# Side-chain edits at the interface of a minibinder with MqsR

## The starting interface

The starting design was an 83-residue minibinder that laid two helices across the strands and adjoining loops of MqsR (motility quorum-sensing regulator), the toxin of a toxin-antitoxin system from Actinomycetes. Every structure was computed, and all binding outcomes were drawn from those models without measurement.

Target sequence: MELDPPRLVDRWPKLGRQLREALVRDDEAGLASQVDGLLILEMCSCDDDFCQSFYTQPAPNGAYPADRHRNWYPEDDQPGWNGHLILDVVDERIAFVEVLHRPPLD

Starting binder sequence: NLEIAETLNLPIDVTPLRERIERVLKRQEAKYPNVKVDGVVRGYQLTIFVRALSPRVSLDRLREVMERVIRVVRAEVESAAAQ

The predicted pose of the binder on its target:
Amino acid sequence: MELDPPRLVDRWPKLGRQLREALVRDDEAGLASQVDGLLILEMCSCDDDFCQSFYTQPAPNGAYPADRHRNWYPEDDQPGWNGHLILDVVDERIAFVEVLHRPPLD
Amino acid sequence: NLEIAETLNLPIDVTPLRERIERVLKRQEAKYPNVKVDGVVRGYQLTIFVRALSPRVSLDRLREVMERVIRVVRAEVESAAAQ
């Protein structure tokens, strides 16, 4: 049966801290409050070795619902982390964390 | 139906990355209903097209898709350039 999925903040504490801090800076307190509870449910199944993206909600069957889905990404002057971070947010819940860049994660 | 296009000037010749870029565009396209994303690679340049497949897709939505696609492609190219 499915193992207990790891918490983001336990598996990648630096990413978790950076994500929470960026969300607070961007006045996304609601999303920031979710970070400590995020689980890494499934890694992206793409074959790109530059992709370290993962689902924090079950993967959708198809596209995200247009009227309930938005992107979020940090402002351009993010401190100290060499990468690109995008969230898929559905119903104001973090659903997918897109990490695209040269590693490392933490 | 609406369509927008942007041409990116990239730091490396991206012709060898055509298939990677196509996969990235398709992955982003799959997130958005009734939106088509295409790209044309010409050496150091990539032209991205974002098209509405329905009249209900707003220009603002196409711009949101374009902005994300540009960020993702730049990340992919930067990662490739660092290898």

At the center, binder K31 on helix 1 and R68 on helix 2 met an acidic patch formed by target D88 and E98. To one side, polar binder residues hydrogen bonded with target H69, N71 and Y73. To the other, both helices approached a target loop bearing D48 and F50. Each candidate was made from the running best, initially the starting design, and compared with it.

## The central strands and their margins

The first candidate combined R20L and R68Y. Binder R20 had rested on target F50, while R68 had hydrogen bonded to target N71, lain against I86 and formed salt bridges with D88 and E98. Predicted affinity fell sharply, and no reliable binding pose emerged. Removing a positive charge from the acidic patch was a plausible cause, although the edits were not separated.

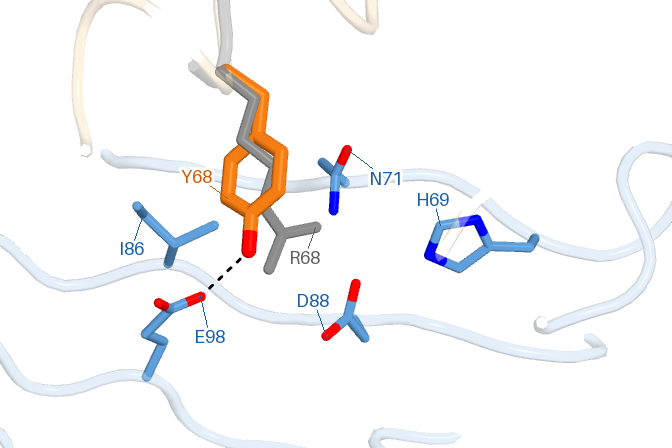
Binder edit R68Y, with the old side chain in gray, the new one in orange, and target H69, N71, I86, D88 and E98 in blue. The close-ups each come from a single predicted structure, whose polar contacts are dashed; a bond that most other predictions lack is treated as absent in the text.

E64P and E67F replaced binder glutamates that had hydrogen bonded to the backbone of target N71 and to target Y73, respectively. The pair was predicted to destabilize the complex greatly, leaving the binder's placement uncertain. Proline lacks the amide hydrogen that a helix uses and may have distorted helix 2, while phenylalanine could not replace glutamate's hydrogen bond.

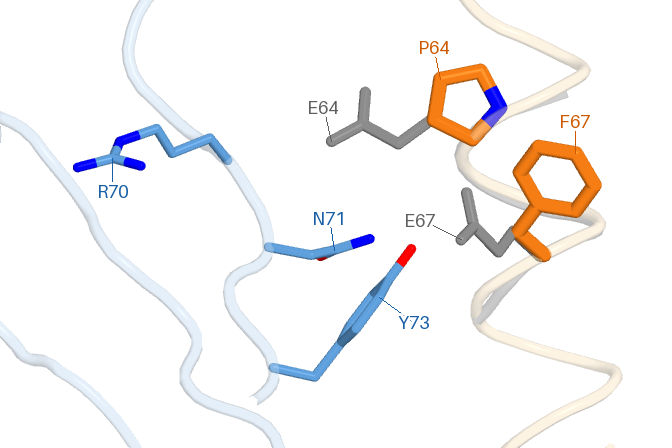
E64P and E67F laid onto the earlier pose, beside target R70, N71 and Y73.

R68K changed only the binder arginine that had engaged target N71, I86, D88 and E98. This edit was expected to reduce affinity severely, and it yielded no dependable pose. Positive charge alone therefore seemed insufficient. Arginine's flat guanidinium group can hydrogen bond to several partners at once, in a geometry that the shorter lysine probably could not match.

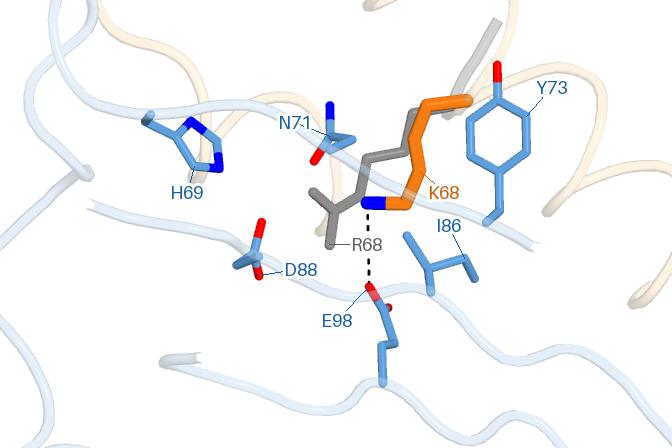
R68K among target N71, I86, D88 and E98.

The next candidate carried Q28R and R61L. Binder Q28 had hydrogen bonded to target E98, and binder R61 to target H69. The modelled interface deteriorated badly, with no trustworthy contacts to inspect. Leucine's side chain cannot hydrogen bond, and an added arginine may have crowded binder K31 and R68, so either edit could have been responsible.

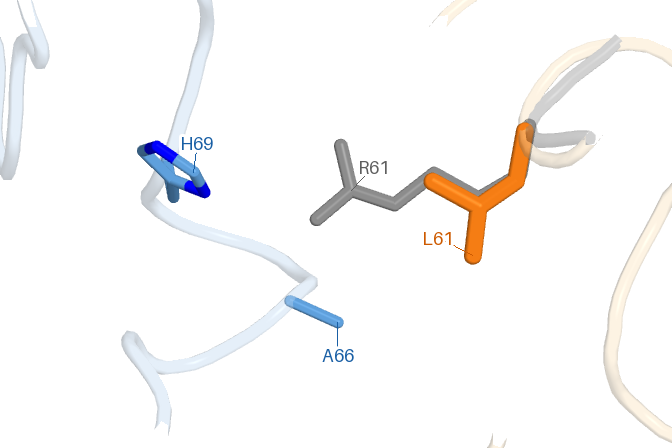
R61L superimposed on the earlier pose, near target A66 and H69.

R71K and A75P both lay in helix 2. Binder R71 had leaned on target Y73 and paired with target D76, while binder A75 had sat against target H84 and L100. Predicted affinity fell, though less steeply than for the preceding candidates. The binder could not be placed with confidence. A helical proline was again a likely cause, but the lysine's share was unknown.

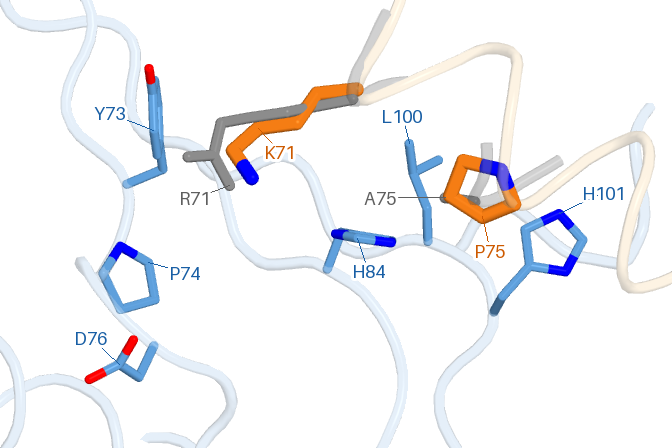
R71K and A75P with target Y73, D76, H84 and L100.

## The Y64 loop and surrounding polar contacts

P33A altered the binder loop after helix 1, where proline had pressed against target A63 and A66. The edit was expected to enhance affinity, and this candidate became the running best. Alanine only grazed target A63 and Y64, and binder R71 lost its salt bridge to target D76. These contacts did not explain the gain, although a less constrained loop may have let neighboring residues settle better.

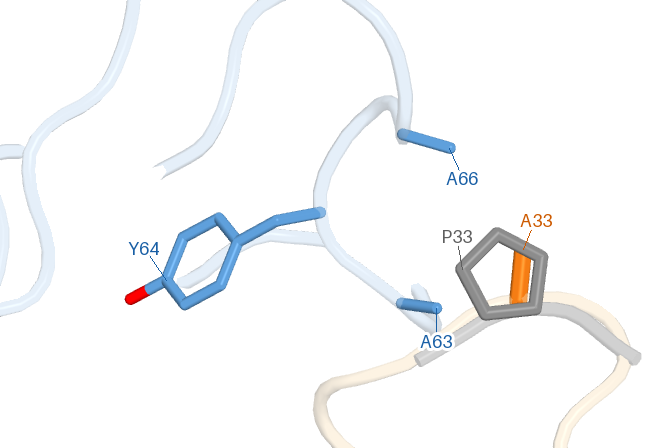
P33A beside target A63, Y64 and A66.

With P33A carried forward, E64W replaced a binder glutamate that had fitted against target N71 and hydrogen bonded to its backbone. Predicted affinity dropped steeply, and the pose became uncertain. The bulky indole probably could not fit this close polar contact.

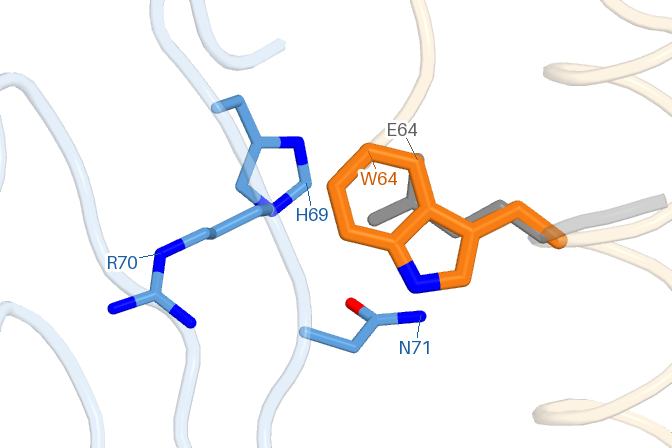
E64W next to target H69, R70 and N71.

K31L was paired with E76N. Binder K31 had lain against target Y64, shared a backbone hydrogen bond with it and formed a salt bridge to target D88. Binder E76 had sat near the like charge of target D48. Together the edits were expected to hurt greatly, and no credible pose resulted. Losing the lysine's charge may have outweighed any relief of repulsion, though neither effect was isolated.

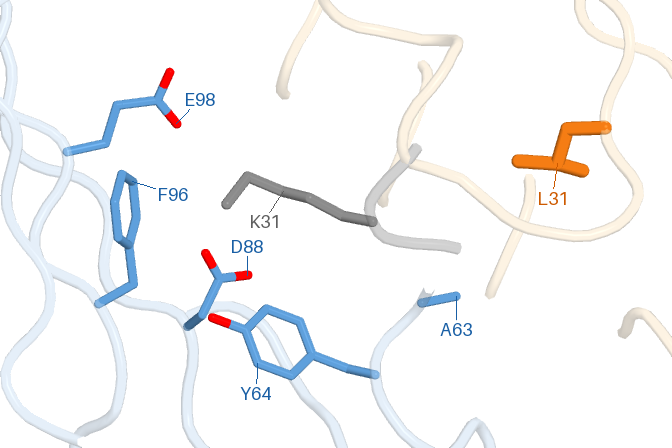
K31L laid onto the earlier pose, with target Y64, D88, F96 and E98.

R23N shortened a helix 1 arginine that had formed a salt bridge with target D48 at the start but only brushed it in the running best. The edit was predicted to destabilize the complex strongly, leaving no well-defined pose. So light a contact did not account for the loss. Longer-range attraction to the target's acidic loop, or asparagine's poor fit in helices, may have mattered.

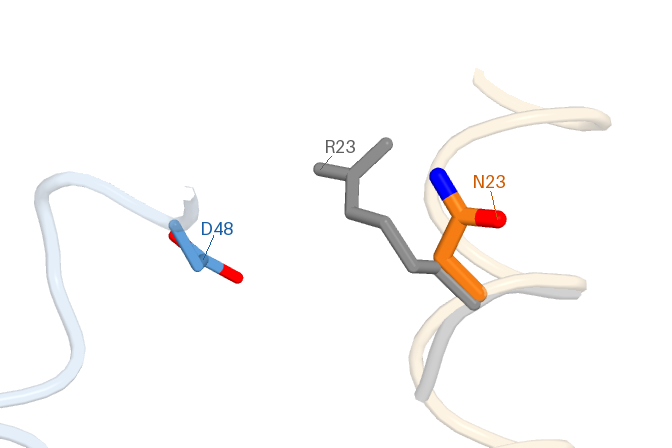
R23N superimposed on the earlier pose, near target D48.

A33I and R61F came next. Binder A33 had skimmed target A63 and Y64, while binder R61 had lain against target H69 and hydrogen bonded to its side chain and backbone. Predicted affinity fell far below that of the running best, and the binding arrangement was unresolved. As with R61L, lost hydrogen bonding offered an explanation, but the branched isoleucine could also have strained the loop.

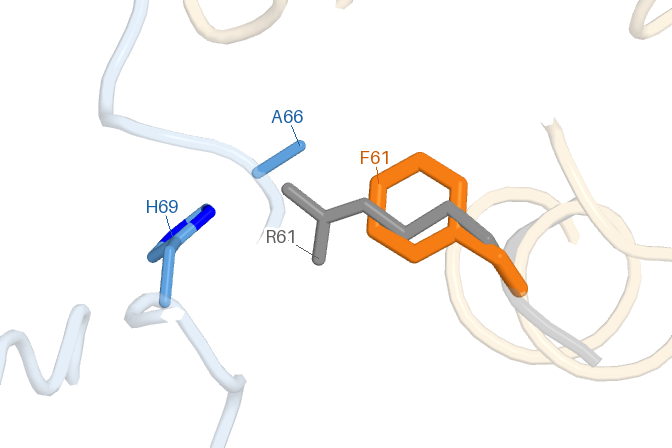
R61F placed on the earlier pose, beside target A66 and H69.

## The F50 loop and the adjoining strands

Q83Y changed the binder's C-terminal residue, which had no persistent target contact in the running best. Predicted affinity was essentially unchanged, and the edit was not kept. Tyrosine also found no lasting partner, perhaps because the chain end was mobile.

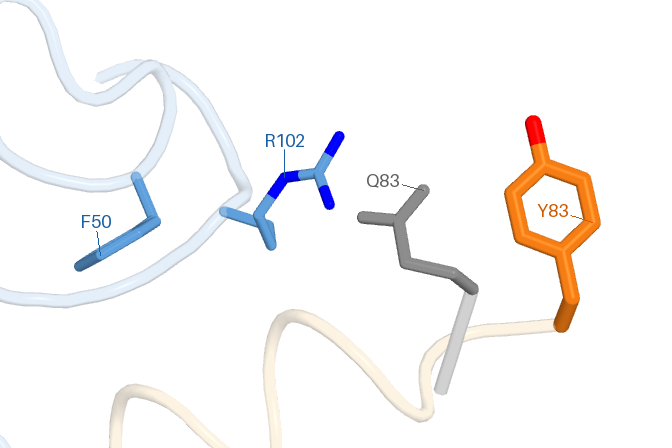
Q83Y with target F50 and R102.

A33G and R68Y removed the binder methyl group near target A63 and Y64 and replaced the arginine engaging target N71, I86, D88 and E98. The modelled interface deteriorated severely. Glycine only grazed target A63, while tyrosine lay against target N71, I86 and E98 and hydrogen bonded to E98. Binder K31 gained a salt bridge to target E98 but no longer packed against D88, and binder Q28 lost its hydrogen bond. A neutral ring apparently could not replace the arginine's network, although glycine's flexibility may have contributed.

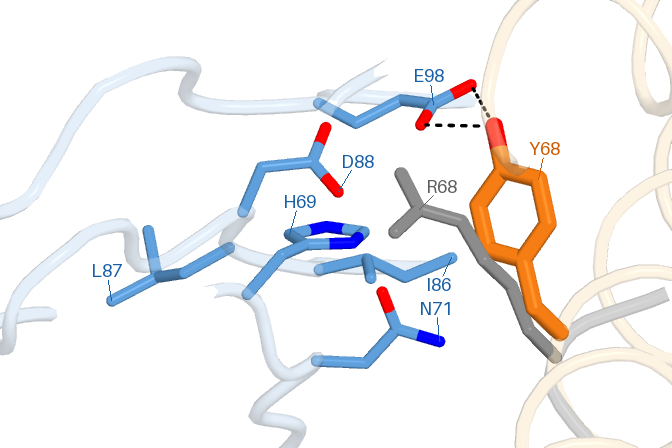
R68Y among target N71, I86, D88 and E98.

E64D and R71M edited the binder glutamate bonded to target N71 and the arginine resting on target Y73. The pair was expected to neither help nor hurt and was not retained. Aspartate scarcely reached target N71, methionine contacted target Y73 and I86, and binder E78 lost its hydrogen bond to target H84. New nonpolar packing may have offset weaker polar contacts. A small acid also seemed easier to accommodate at binder position 64 than tryptophan or proline.

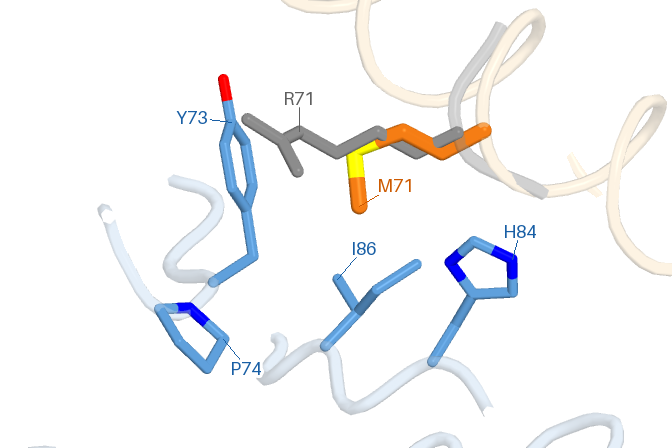
R71M with target Y73, P74, H84 and I86.

L46H and E76L changed a binder strand residue with no regular target contact and the binder glutamate near target D48. Predicted affinity rose greatly, and both edits joined P33A in the running best. Binder H46 made no stable contact, whereas binder L76 settled against target F50. Binder V24 and A75 also closed on that ring, and binder R20 gained a salt bridge to target D48. Exchanging charge repulsion for a hydrophobic cluster was the likeliest explanation, although an indirect contribution from L46H could not be excluded.

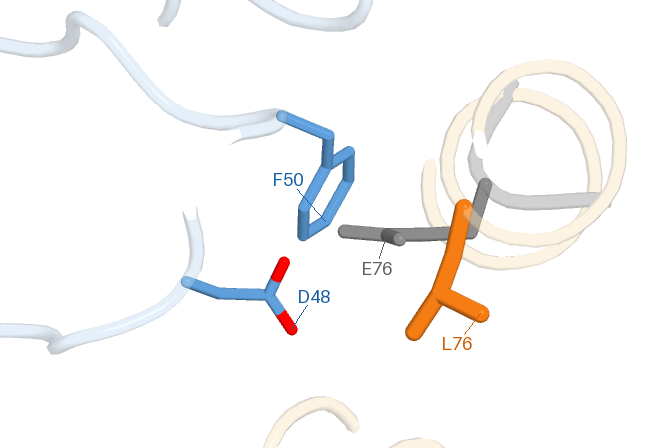
E76L beside target D48 and F50.

## The rim and the surface around E98

On this new background, Y32L was combined with E67F. Binder Y32 had rested on target H69 and hydrogen bonded to N71, while binder E67 had hydrogen bonded to target Y73. The edits were expected to reduce affinity sharply. Leucine made only glancing contact with target A63, Y64 and H69, and phenylalanine met target Y73 without a hydrogen bond. Other contacts rearranged, with binder R27 replacing R20 as the salt-bridge partner of target D48. Nonpolar side chains seemed poorly matched to this polar edge, but E67F was never tried alone, nor was Y32L.

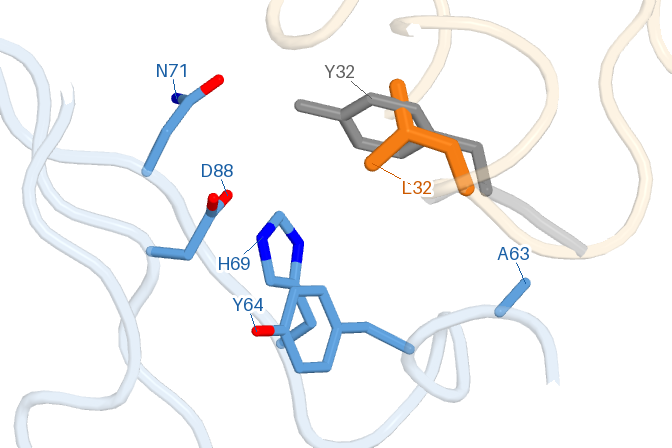
Y32L near target A63, Y64, H69 and N71.

A30S added a hydroxyl to a helix 1 residue that had lightly touched target G62 and A63. Predicted affinity held steady, and the running best stood. Serine made the same faint contacts, while binder R71 regained its salt bridge to target D76, suggesting that this bridge counted for little.

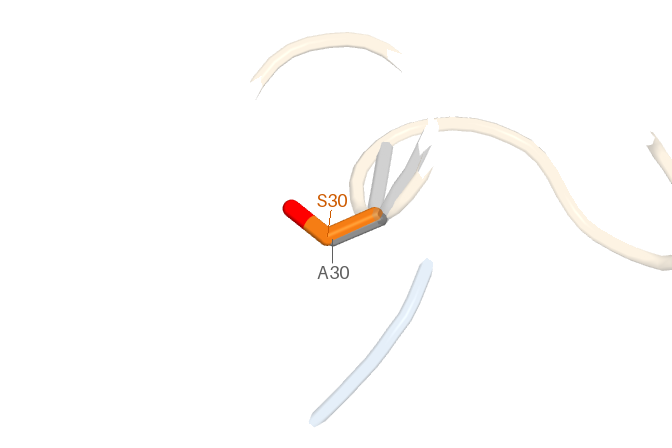
A30S on the binder, with no target residue close enough to be drawn.

V14I and Y44N altered binder loop residues that had no sustained contact with MqsR. The modelled interface was about as good as before, and neither edit was adopted. The new side chains also left the target unengaged, which probably explained the indifference.

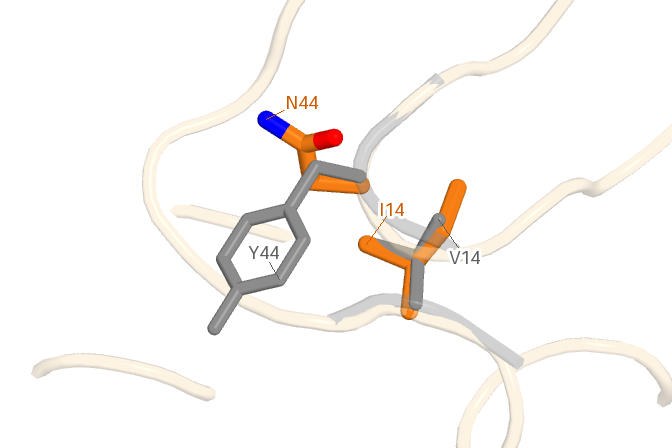
V14I and Y44N, with no target residue near enough to appear.

Q28N shortened the binder amide that had hydrogen bonded to target E98. The edit was expected to leave affinity much the same and was not carried forward. Asparagine only just reached target E98, suggesting that the hydrogen bond was dispensable while binder R68 still paired with that acid.

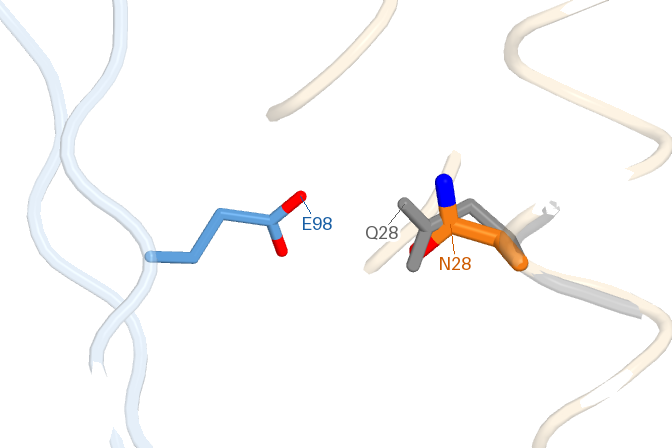
Q28N beside target E98.

V72R replaced a helix 2 valine that had nestled against target L100. It was predicted to destabilize the complex, and the running best was retained. Arginine formed salt bridges with target D48 and E98 and contacted C51 and L100. However, binder V24 left target F50, binder Q28 lost its bond to target E98, and binder R68 no longer packed against target N71. Disturbing these neighbors and partly burying a charge probably cost more than the new contacts returned.

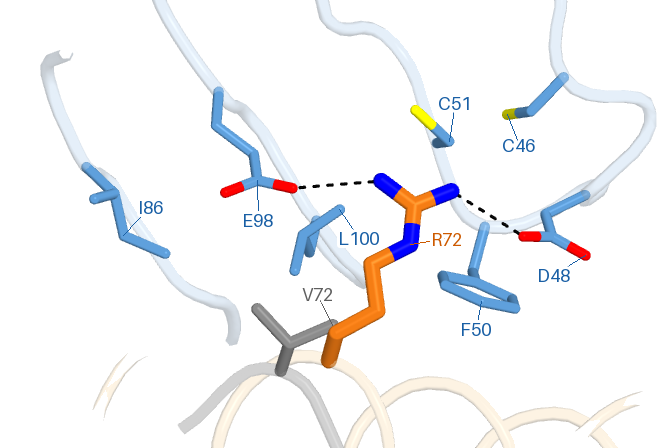
V72R among target D48, F50, C51, E98 and L100.

## The interface as a whole

The best design overall carried P33A, L46H and E76L. Its interface was modelled with confidence, and its predicted affinity was far above that of the starting design.

Final binder sequence: NLEIAETLNLPIDVTPLRERIERVLKRQEAKYANVKVDGVVRGYQHTIFVRALSPRVSLDRLREVMERVIRVVRALVESAAAQ

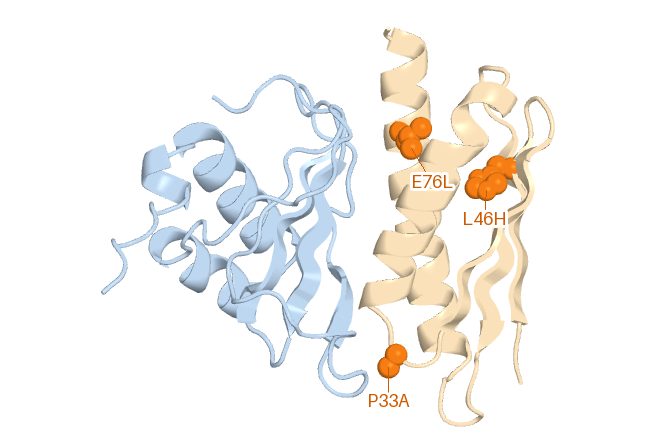
The final complex, with the target in pale blue, the binder in pale orange and side chains that differ from the start as orange spheres.

The predictions favored a binder that met the acidic center of MqsR with positive charge and surrounded target F50 with nonpolar side chains. At the center they called for arginine specifically at binder position 68 and, on evidence from paired edits, lysine at 31. Around target F50 and L100 they favored leucine at binder position 76 alongside V24, V72 and A75, with binder R20 and R23 retained near target D48. Along target H69, N71 and Y73, they favored side chains able to hydrogen bond: binder Y32, R61, E67 and an acid at 64, though much of this evidence also came from paired edits. Alanine was preferred to proline at binder position 33.

The predictions argued against an acid facing target D48, proline within helix 2, a bulky ring at binder position 64 and a long charged residue at 72. Conservative edits at binder positions 28 and 30, and those tried at 14, 44 and 83, made little difference. Added salt bridges did not by themselves raise predicted affinity, particularly where they displaced existing packing.